Biochemist: The target is a polymerase nucleotidyl transferase domain-containing protein from Burkholderiaceae: MRPSEALARHRVEVLRILDAAGVQSVRVFGSVARGEDTEESDLDLWIDAPPGFTLLDLGRLIADLKELLGVPVDIGTGFRTQRIADDVARDAKPLRVWLASMADGEGNAT

The starting nanobody, numbered sequentially, is: QVQLVESGGGLVQAGGSLRLSCAASGSLGSDYLMGWYRQAPGKERELVAAISSTGTITYYADSVKGRFTISRDNAKNTVYLQMNSLKPEDTAVYYCAAFLFSTEREYWGQGTQVTVSS

Co-folded model of the target and the binder:
Amino acid sequence: MRPSEALARHRVEVLRILDAAGVQSVRVFGSVARGEDTEESDLDLWIDAPPGFTLLDLGRLIADLKELLGVPVDIGTGFRTQRIADDVARDAKPLRVWLASMADGEGNAT
Amino acid sequence: QVQLVESGGGLVQAGGSLRLSCAASGSLGSDYLMGWYRQAPGKERELVAAISSTGTITYYADSVKGRFTISRDNAKNTVYLQMNSLKPEDTAVYYCAAFLFSTEREYWGQGTQVTVSS
């Protein structure tokens, strides 16, 4: 299953997991945001973490999303290279906006 | 057993740079996170930066974005924190930590002192 399909199928529970973790802002980026994901793609998320966010919180969030979605999940707020940071700035979409576009069928046309 | 050994702390003037290292050994497996916490006197410990074992996931606290860079050795199990444009507010004990997905547990180093003088 492609990450975009898994994300849309589980949108209610994904949002619940993110809310429970206290994440203040979530954006999807990479191949999912561009509509180019395949069954081999990762789900790439960019978050703004709440104050006091720990390594344990980050690890649990990643593990919970991987289990729910059955796909690899990458989460971060910064990247090793400027190229990746530029890609996020260009492609990133608020998760709730992306999910709304999938429910309206605009993404399904393709 | 998992062991984490920090190095690279010290005294540096404001505006300067330091590079911290953390070497991990033991039963880490292939899927884990490593990161750096810091704790200043009288304050709670805060996560500063983290990186996944593959290097594709990174995290930075807002207070250090653009100044600190976390990276890992290609040989794996060693992470670095490059600290640039240091401020007195960065003065703290810096702790290396690891989260192993296999155990869902967090492991800690002993800490290394970083002191930034004005």

Structural biologist: Every structure and binding effect here is a model prediction, not an experimental finding.

Biochemist: The first trial changes the binder's L to K at position 33, G to L at 35 and Y to L at 59. L33 rests against target L55, L58 and I62, G35 grazes L55, and Y59 meets F53 and T77. Is this a gain-of-binding variant?

Structural biologist: No, predicted binding falls sharply, with no reliable pose. Burying lysine among hydrophobic residues is probably costly, though any of the edits could contribute.

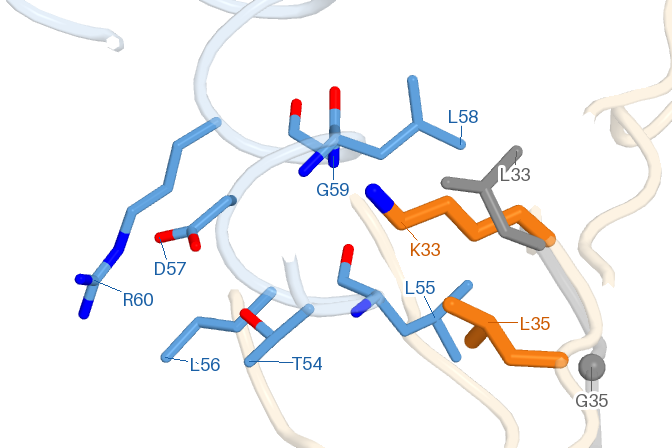
L33K and G35L overlaid on the earlier pose near target L55 and L58, with old side chains gray, new ones orange and target residues blue. Here and below, any dashes link polar atoms that lie close in one sampled model; only those that persist from model to model count as bonds in the text.

Biochemist: Take D to Q at 31, Y to H at 59 and F to I at 101. D31 forms a salt bridge with target K66, Y59 meets F53 and T77, and F101 covers G59, I62 and A63. Would that improve the binder?

Structural biologist: Probably not; it looks much worse. Q31 hydrogen-bonds to target K66 and V73, and I101 keeps the old partners, but H59 hardly reaches the target. Losing the salt bridge and aromatic packing may both matter.

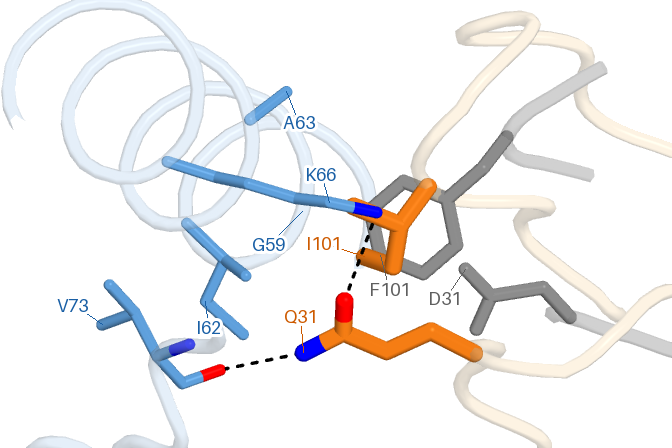
F101I and D31Q near target I62, K66 and V73.

Biochemist: Try L to P at 33, M to I at 34 and F to G at 101. L33 and F101 flank target I62, while M34 skims L55. Does this reduce affinity?

Structural biologist: Yes, predicted affinity drops steeply, and no convincing complex forms. Proline may distort CDR1, while glycine removes a hydrophobic contact.

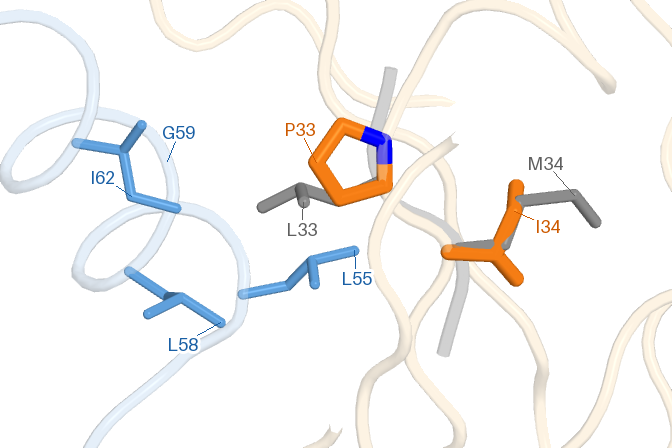
L33P and M34I overlaid on the earlier pose near target L55, L58 and I62.

Biochemist: D31 pairs with target K66, F99 lies against L55, L56 and G59, and E106 brushes those leucines. If I introduce D to R at 31, F to L at 99 and E to Y at 106, does binding go down?

Structural biologist: Yes, far down in the prediction, leaving the pose uncertain. Arginine might repel target K66, and leucine offers less surface than phenylalanine.

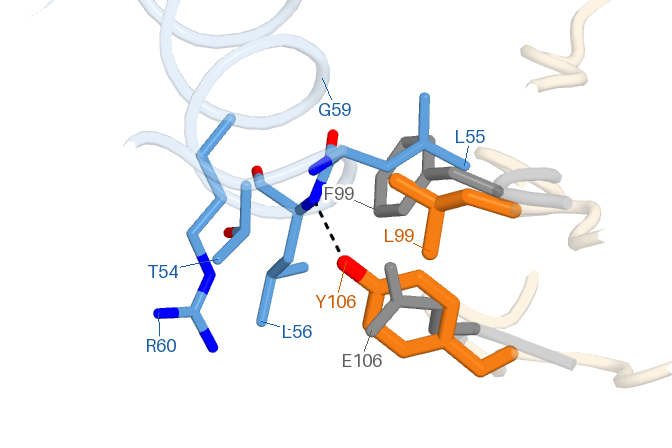
F99L and E106Y near target L55, L56 and G59.

Biochemist: Tell me whether F to S at 101 alone gains or loses affinity. That ring covers target G59, I62 and A63.

Structural biologist: It loses predicted affinity. Serine makes no lasting contact, suggesting that this helical surface prefers a sizeable hydrophobic partner.

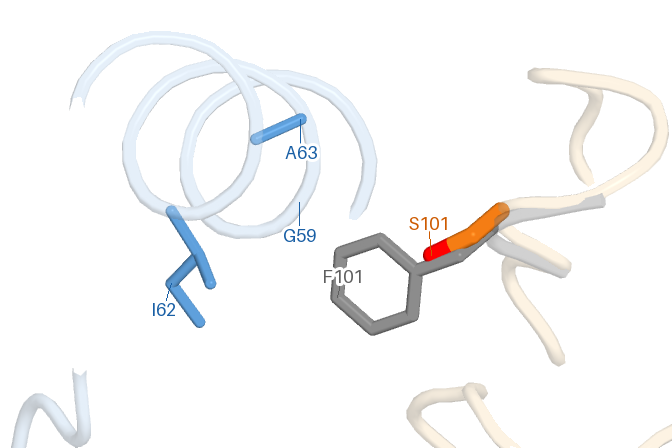
F101S near target G59, I62 and A63.

Biochemist: Consider T to S at 56, I to T at 57 and F to M at 101. T56 grazes target D74, I57 contacts D74 and I75, and F101 sits on the helix. Does the modelled complex tighten or loosen?

Structural biologist: Neither; it is about unchanged, so the start remains the working design. S56 hydrogen-bonds to target D74, T57 to the I75 backbone, and M101 still covers G59 and I62. Polar gains may offset lost packing.

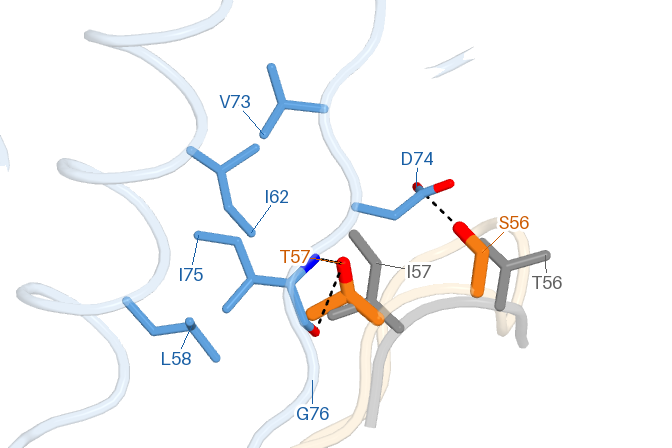
I57T and T56S near target I62, D74 and I75.

Biochemist: What about A to W at 97, F to R at 101 and E to A at 104? A97 skims target L55, F101 covers G59, I62 and A63, and E104 skims L56. Should this count as gaining binding?

Structural biologist: No, the predicted loss is large, with no dependable pose. Tryptophan may not fit, and arginine brings charge to a hydrophobic surface.

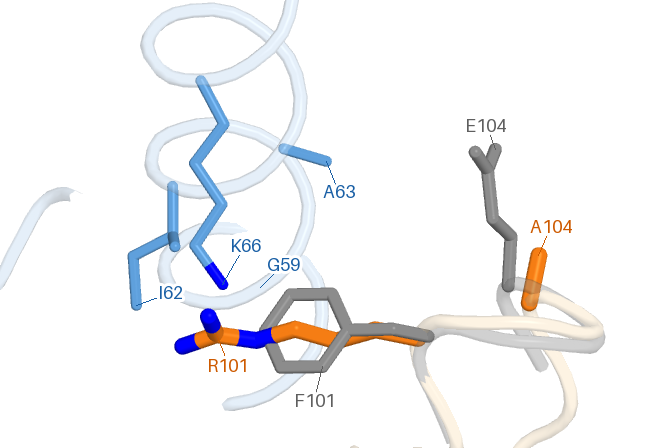
F101R and E104A overlaid on the earlier pose near target I62, A63 and K66.

Biochemist: Take T to R at 56, Y to T at 59 and F to W at 99. T56 grazes target D74, Y59 meets F53 and T77, and F99 contacts L55, L56 and G59. Would the binder be better?

Structural biologist: Probably not; it looks far worse. R56 forms salt bridges with target D42, D44 and D74, and W99 keeps the old partners, but T59 loses F53. The new charge pairs apparently cannot compensate for altered packing.

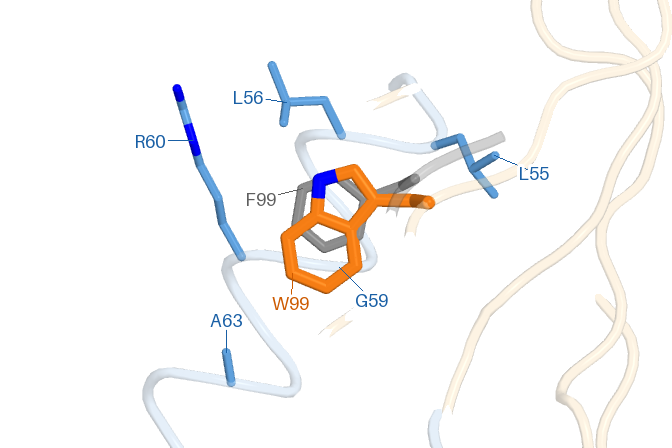
F99W near target L55, L56 and G59.

Biochemist: Does A to L at 97 reduce affinity? The alanine only just reaches target L55.

Structural biologist: Yes, greatly, in the prediction. Leucine now presses against target L55, so the contacts don't explain the loss; crowding is one possibility.

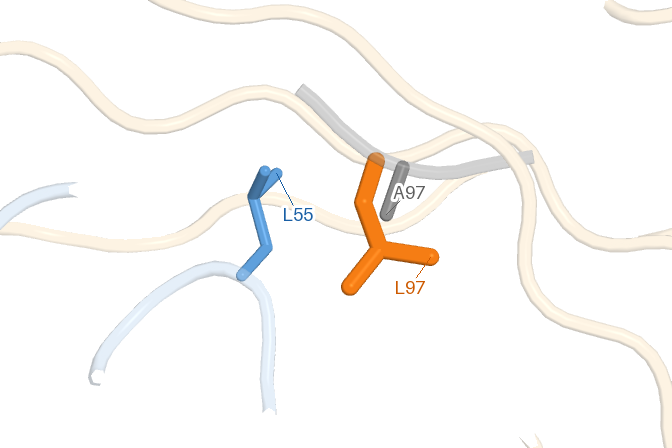
A97L beside target L55.

Biochemist: T56 brushes target D74, I57 contacts D74 and I75, and T58 hydrogen-bonds to the backbone of T77 and G78. With T to I at 56, I to M at 57 and T to V at 58, does binding go down?

Structural biologist: No, predicted binding rises, and this becomes the working design. I56 reaches target I84 and the R80 backbone, M57 spreads across F29, D74 to G76 and F79, and V58 pairs backbones with T77 and G78. Together they probably add hydrophobic burial to strand-like pairing.

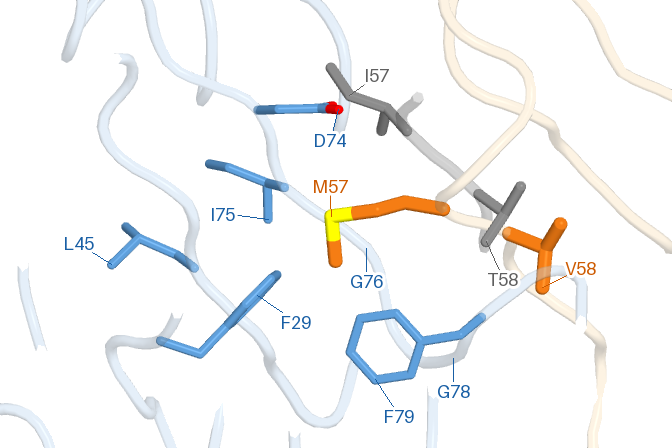
I57M and T58V near target F29, I75, G78 and F79.

Biochemist: Tell me whether M to R at 57, Y to D at 59 and F to L at 101 gain or lose affinity. M57 lies along the target strand, Y59 now meets A49 and T77, and F101 covers the helix.

Structural biologist: They lose much predicted affinity, and the pose becomes unreliable. Charges replacing packing residues are a plausible cause.

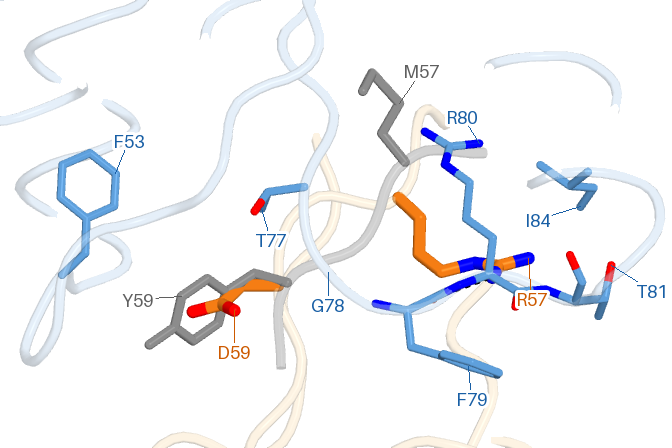
M57R and Y59D near target F53, T77 and F79.

Biochemist: In the model, does L to E at 33 tighten or loosen the complex? The leucine nestles among target L55, L58 and I62.

Structural biologist: It loosens the modelled complex severely, leaving no trustworthy pose. As a lone edit, it suggests this position needs hydrophobic packing, which fits the lysine and proline trials too.

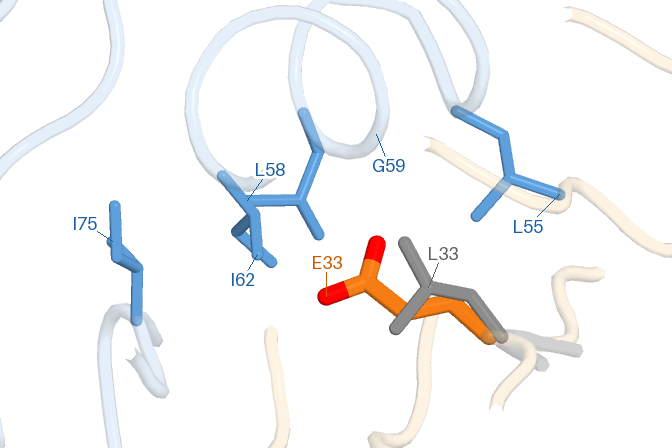
L33E overlaid on the earlier pose near target L55, L58 and I62.

Biochemist: Consider S to G at 52, T to Q at 54 and V to I at 58. The binder's S52 and T54 graze target D74, while V58 contacts T77, G78 and F79. Is this a gain-of-binding variant?

Structural biologist: Yes, it gains predicted binding and becomes the working design. G52 and Q54 touch little, but I58 keeps the backbone pairing and reaches target R80, while the binder's I56 adds F29, D44 and D74. CDR2 may settle better, though no edit can be singled out.

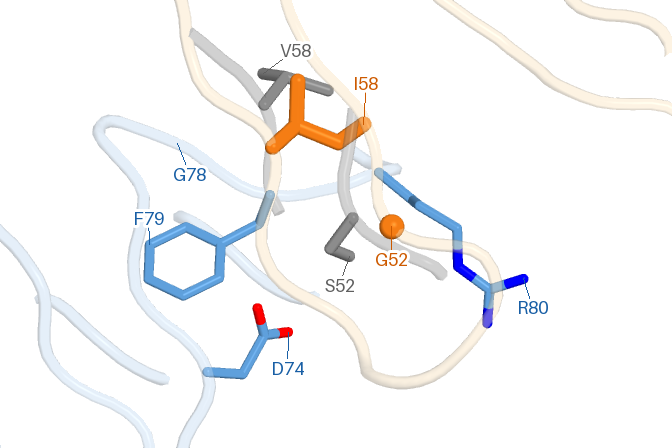
V58I and S52G near target D74, F79 and R80.

Biochemist: Would E to K at 104 make the binder better? The glutamate lightly touches target L56 and A63.

Structural biologist: Probably not; it looks worse. Lysine only skims target L56 and E67, while the binder's I56 and M57 lose some contacts. Why this reaches CDR2 is unclear.

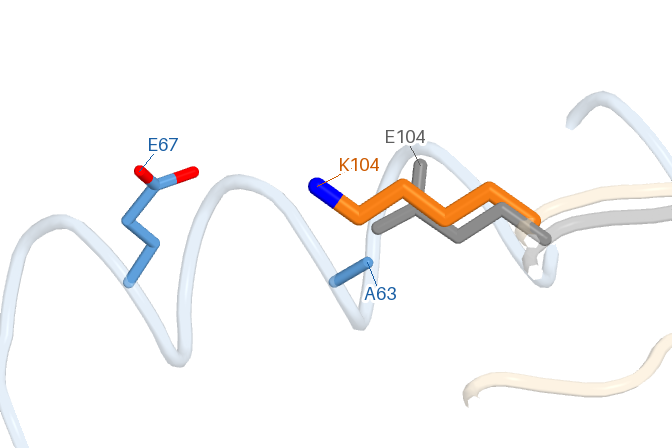
E104K near target A63 and E67.

Biochemist: Does G to R at 52 reduce affinity? The glycine has no stable target contact.

Structural biologist: No, it raises predicted affinity and joins the working design. Arginine forms a salt bridge with target D74 and hydrogen-bonds to the V73 backbone. That apparently outweighs losing the binder's D31 salt bridge and its backbone bonds to D74.

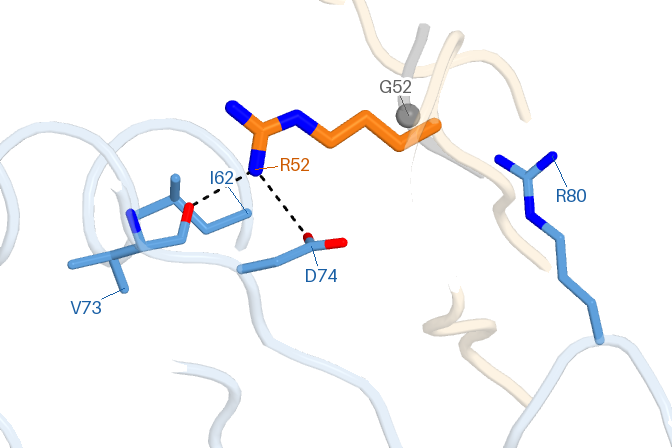
G52R near target V73 and D74.

Biochemist: R52 holds target D74, the binder's S53 makes no regular contact, and F99 covers L55, L56, G59 and R60. If I introduce R to A at 52, S to F at 53 and F to I at 99, does binding go down?

Structural biologist: Yes, heavily, in the model. The D74 salt bridge disappears, the new phenylalanine merely brushes target R80, and I99 keeps only the leucines. Both losses probably contribute.

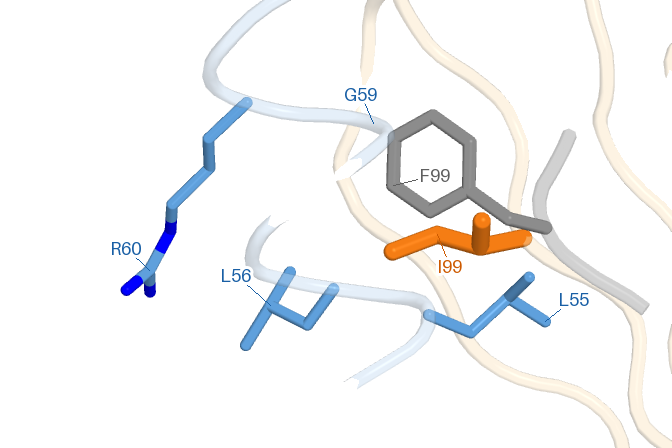
F99I near target L55, L56, G59 and R60.

Biochemist: Tell me whether Q to T at 54, M to I at 57 and I to T at 58 gain or lose affinity. Q54 skims target D74, M57 spans F29, W46 and the strand, and I58 contacts T77 through R80.

Structural biologist: Predicted affinity falls a long way. Position 54 loses contact, I57 just grazes target G76, and T58 retains only backbone pairing with T77. The shorter side chains probably leave this surface poorly filled.

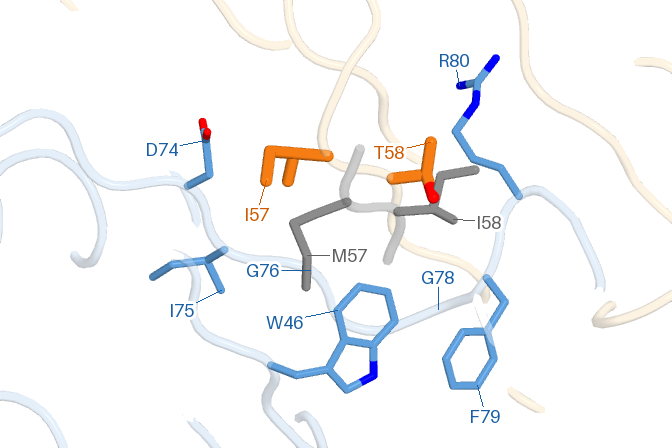
M57I and I58T near target W46, G76 and F79.

Biochemist: Take I to V at 51, G to D at 55 and F to Y at 101. I51 brushes target R80, G55's backbone hydrogen-bonds to it, and F101 covers G59 and I62. Does the modelled complex tighten or loosen?

Structural biologist: It loosens greatly. V51 loses contact and Y101 keeps its helix packing, but D55 sits near target D42 and D74. Repulsion may explain why the binder's R52 and I56 lose packing.

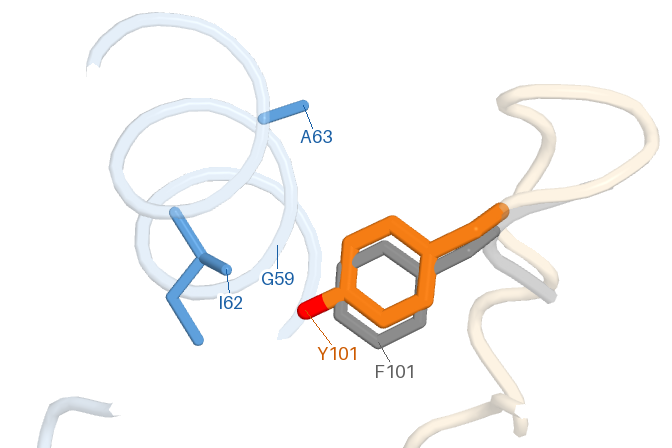
F101Y near target G59, I62 and A63.

Biochemist: Which design is best overall, and what does this target want?

Structural biologist: The best carries R52, Q54, I56, M57 and I58, with a confident modelled interface and far better predicted binding than the start: QVQLVESGGGLVQAGGSLRLSCAASGSLGSDYLMGWYRQAPGKERELVAAIRSQGIMIYYADSVKGRFTISRDNAKNTVYLQMNSLKPEDTAVYYCAAFLFSTEREYWGQGTQVTVSS

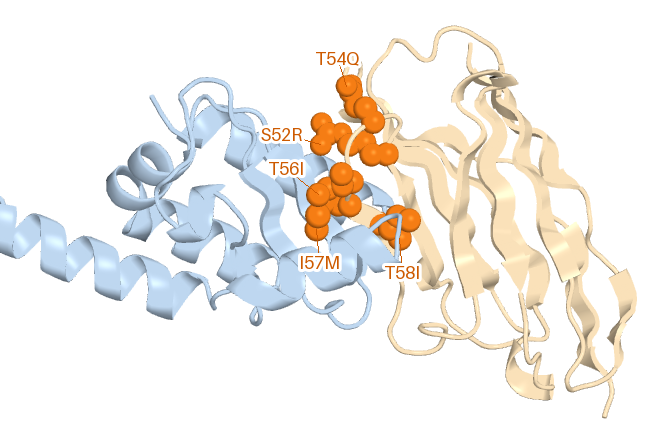
The final complex, target pale blue and binder pale orange, with changed side chains as orange spheres.

Structural biologist: The predictions favor hydrophobic cover for the target helix from L55 to I62, supplied by the binder's L33, F99 and F101, with framework Y37 and L47 alongside. Along the target strand, they favor arginine at binder position 52 facing D74, hydrophobic I56, M57 and I58 around F29, F79 and I84, backbone pairing with T77 and G78, and aromatic Y59 against F53.

They argue against charge at binder position 33, leucine at 97, serine at 101 and lysine at 104. Less certainly, since those edits come in groups, they disfavor an acid at 55 and replacing Y59 or F99.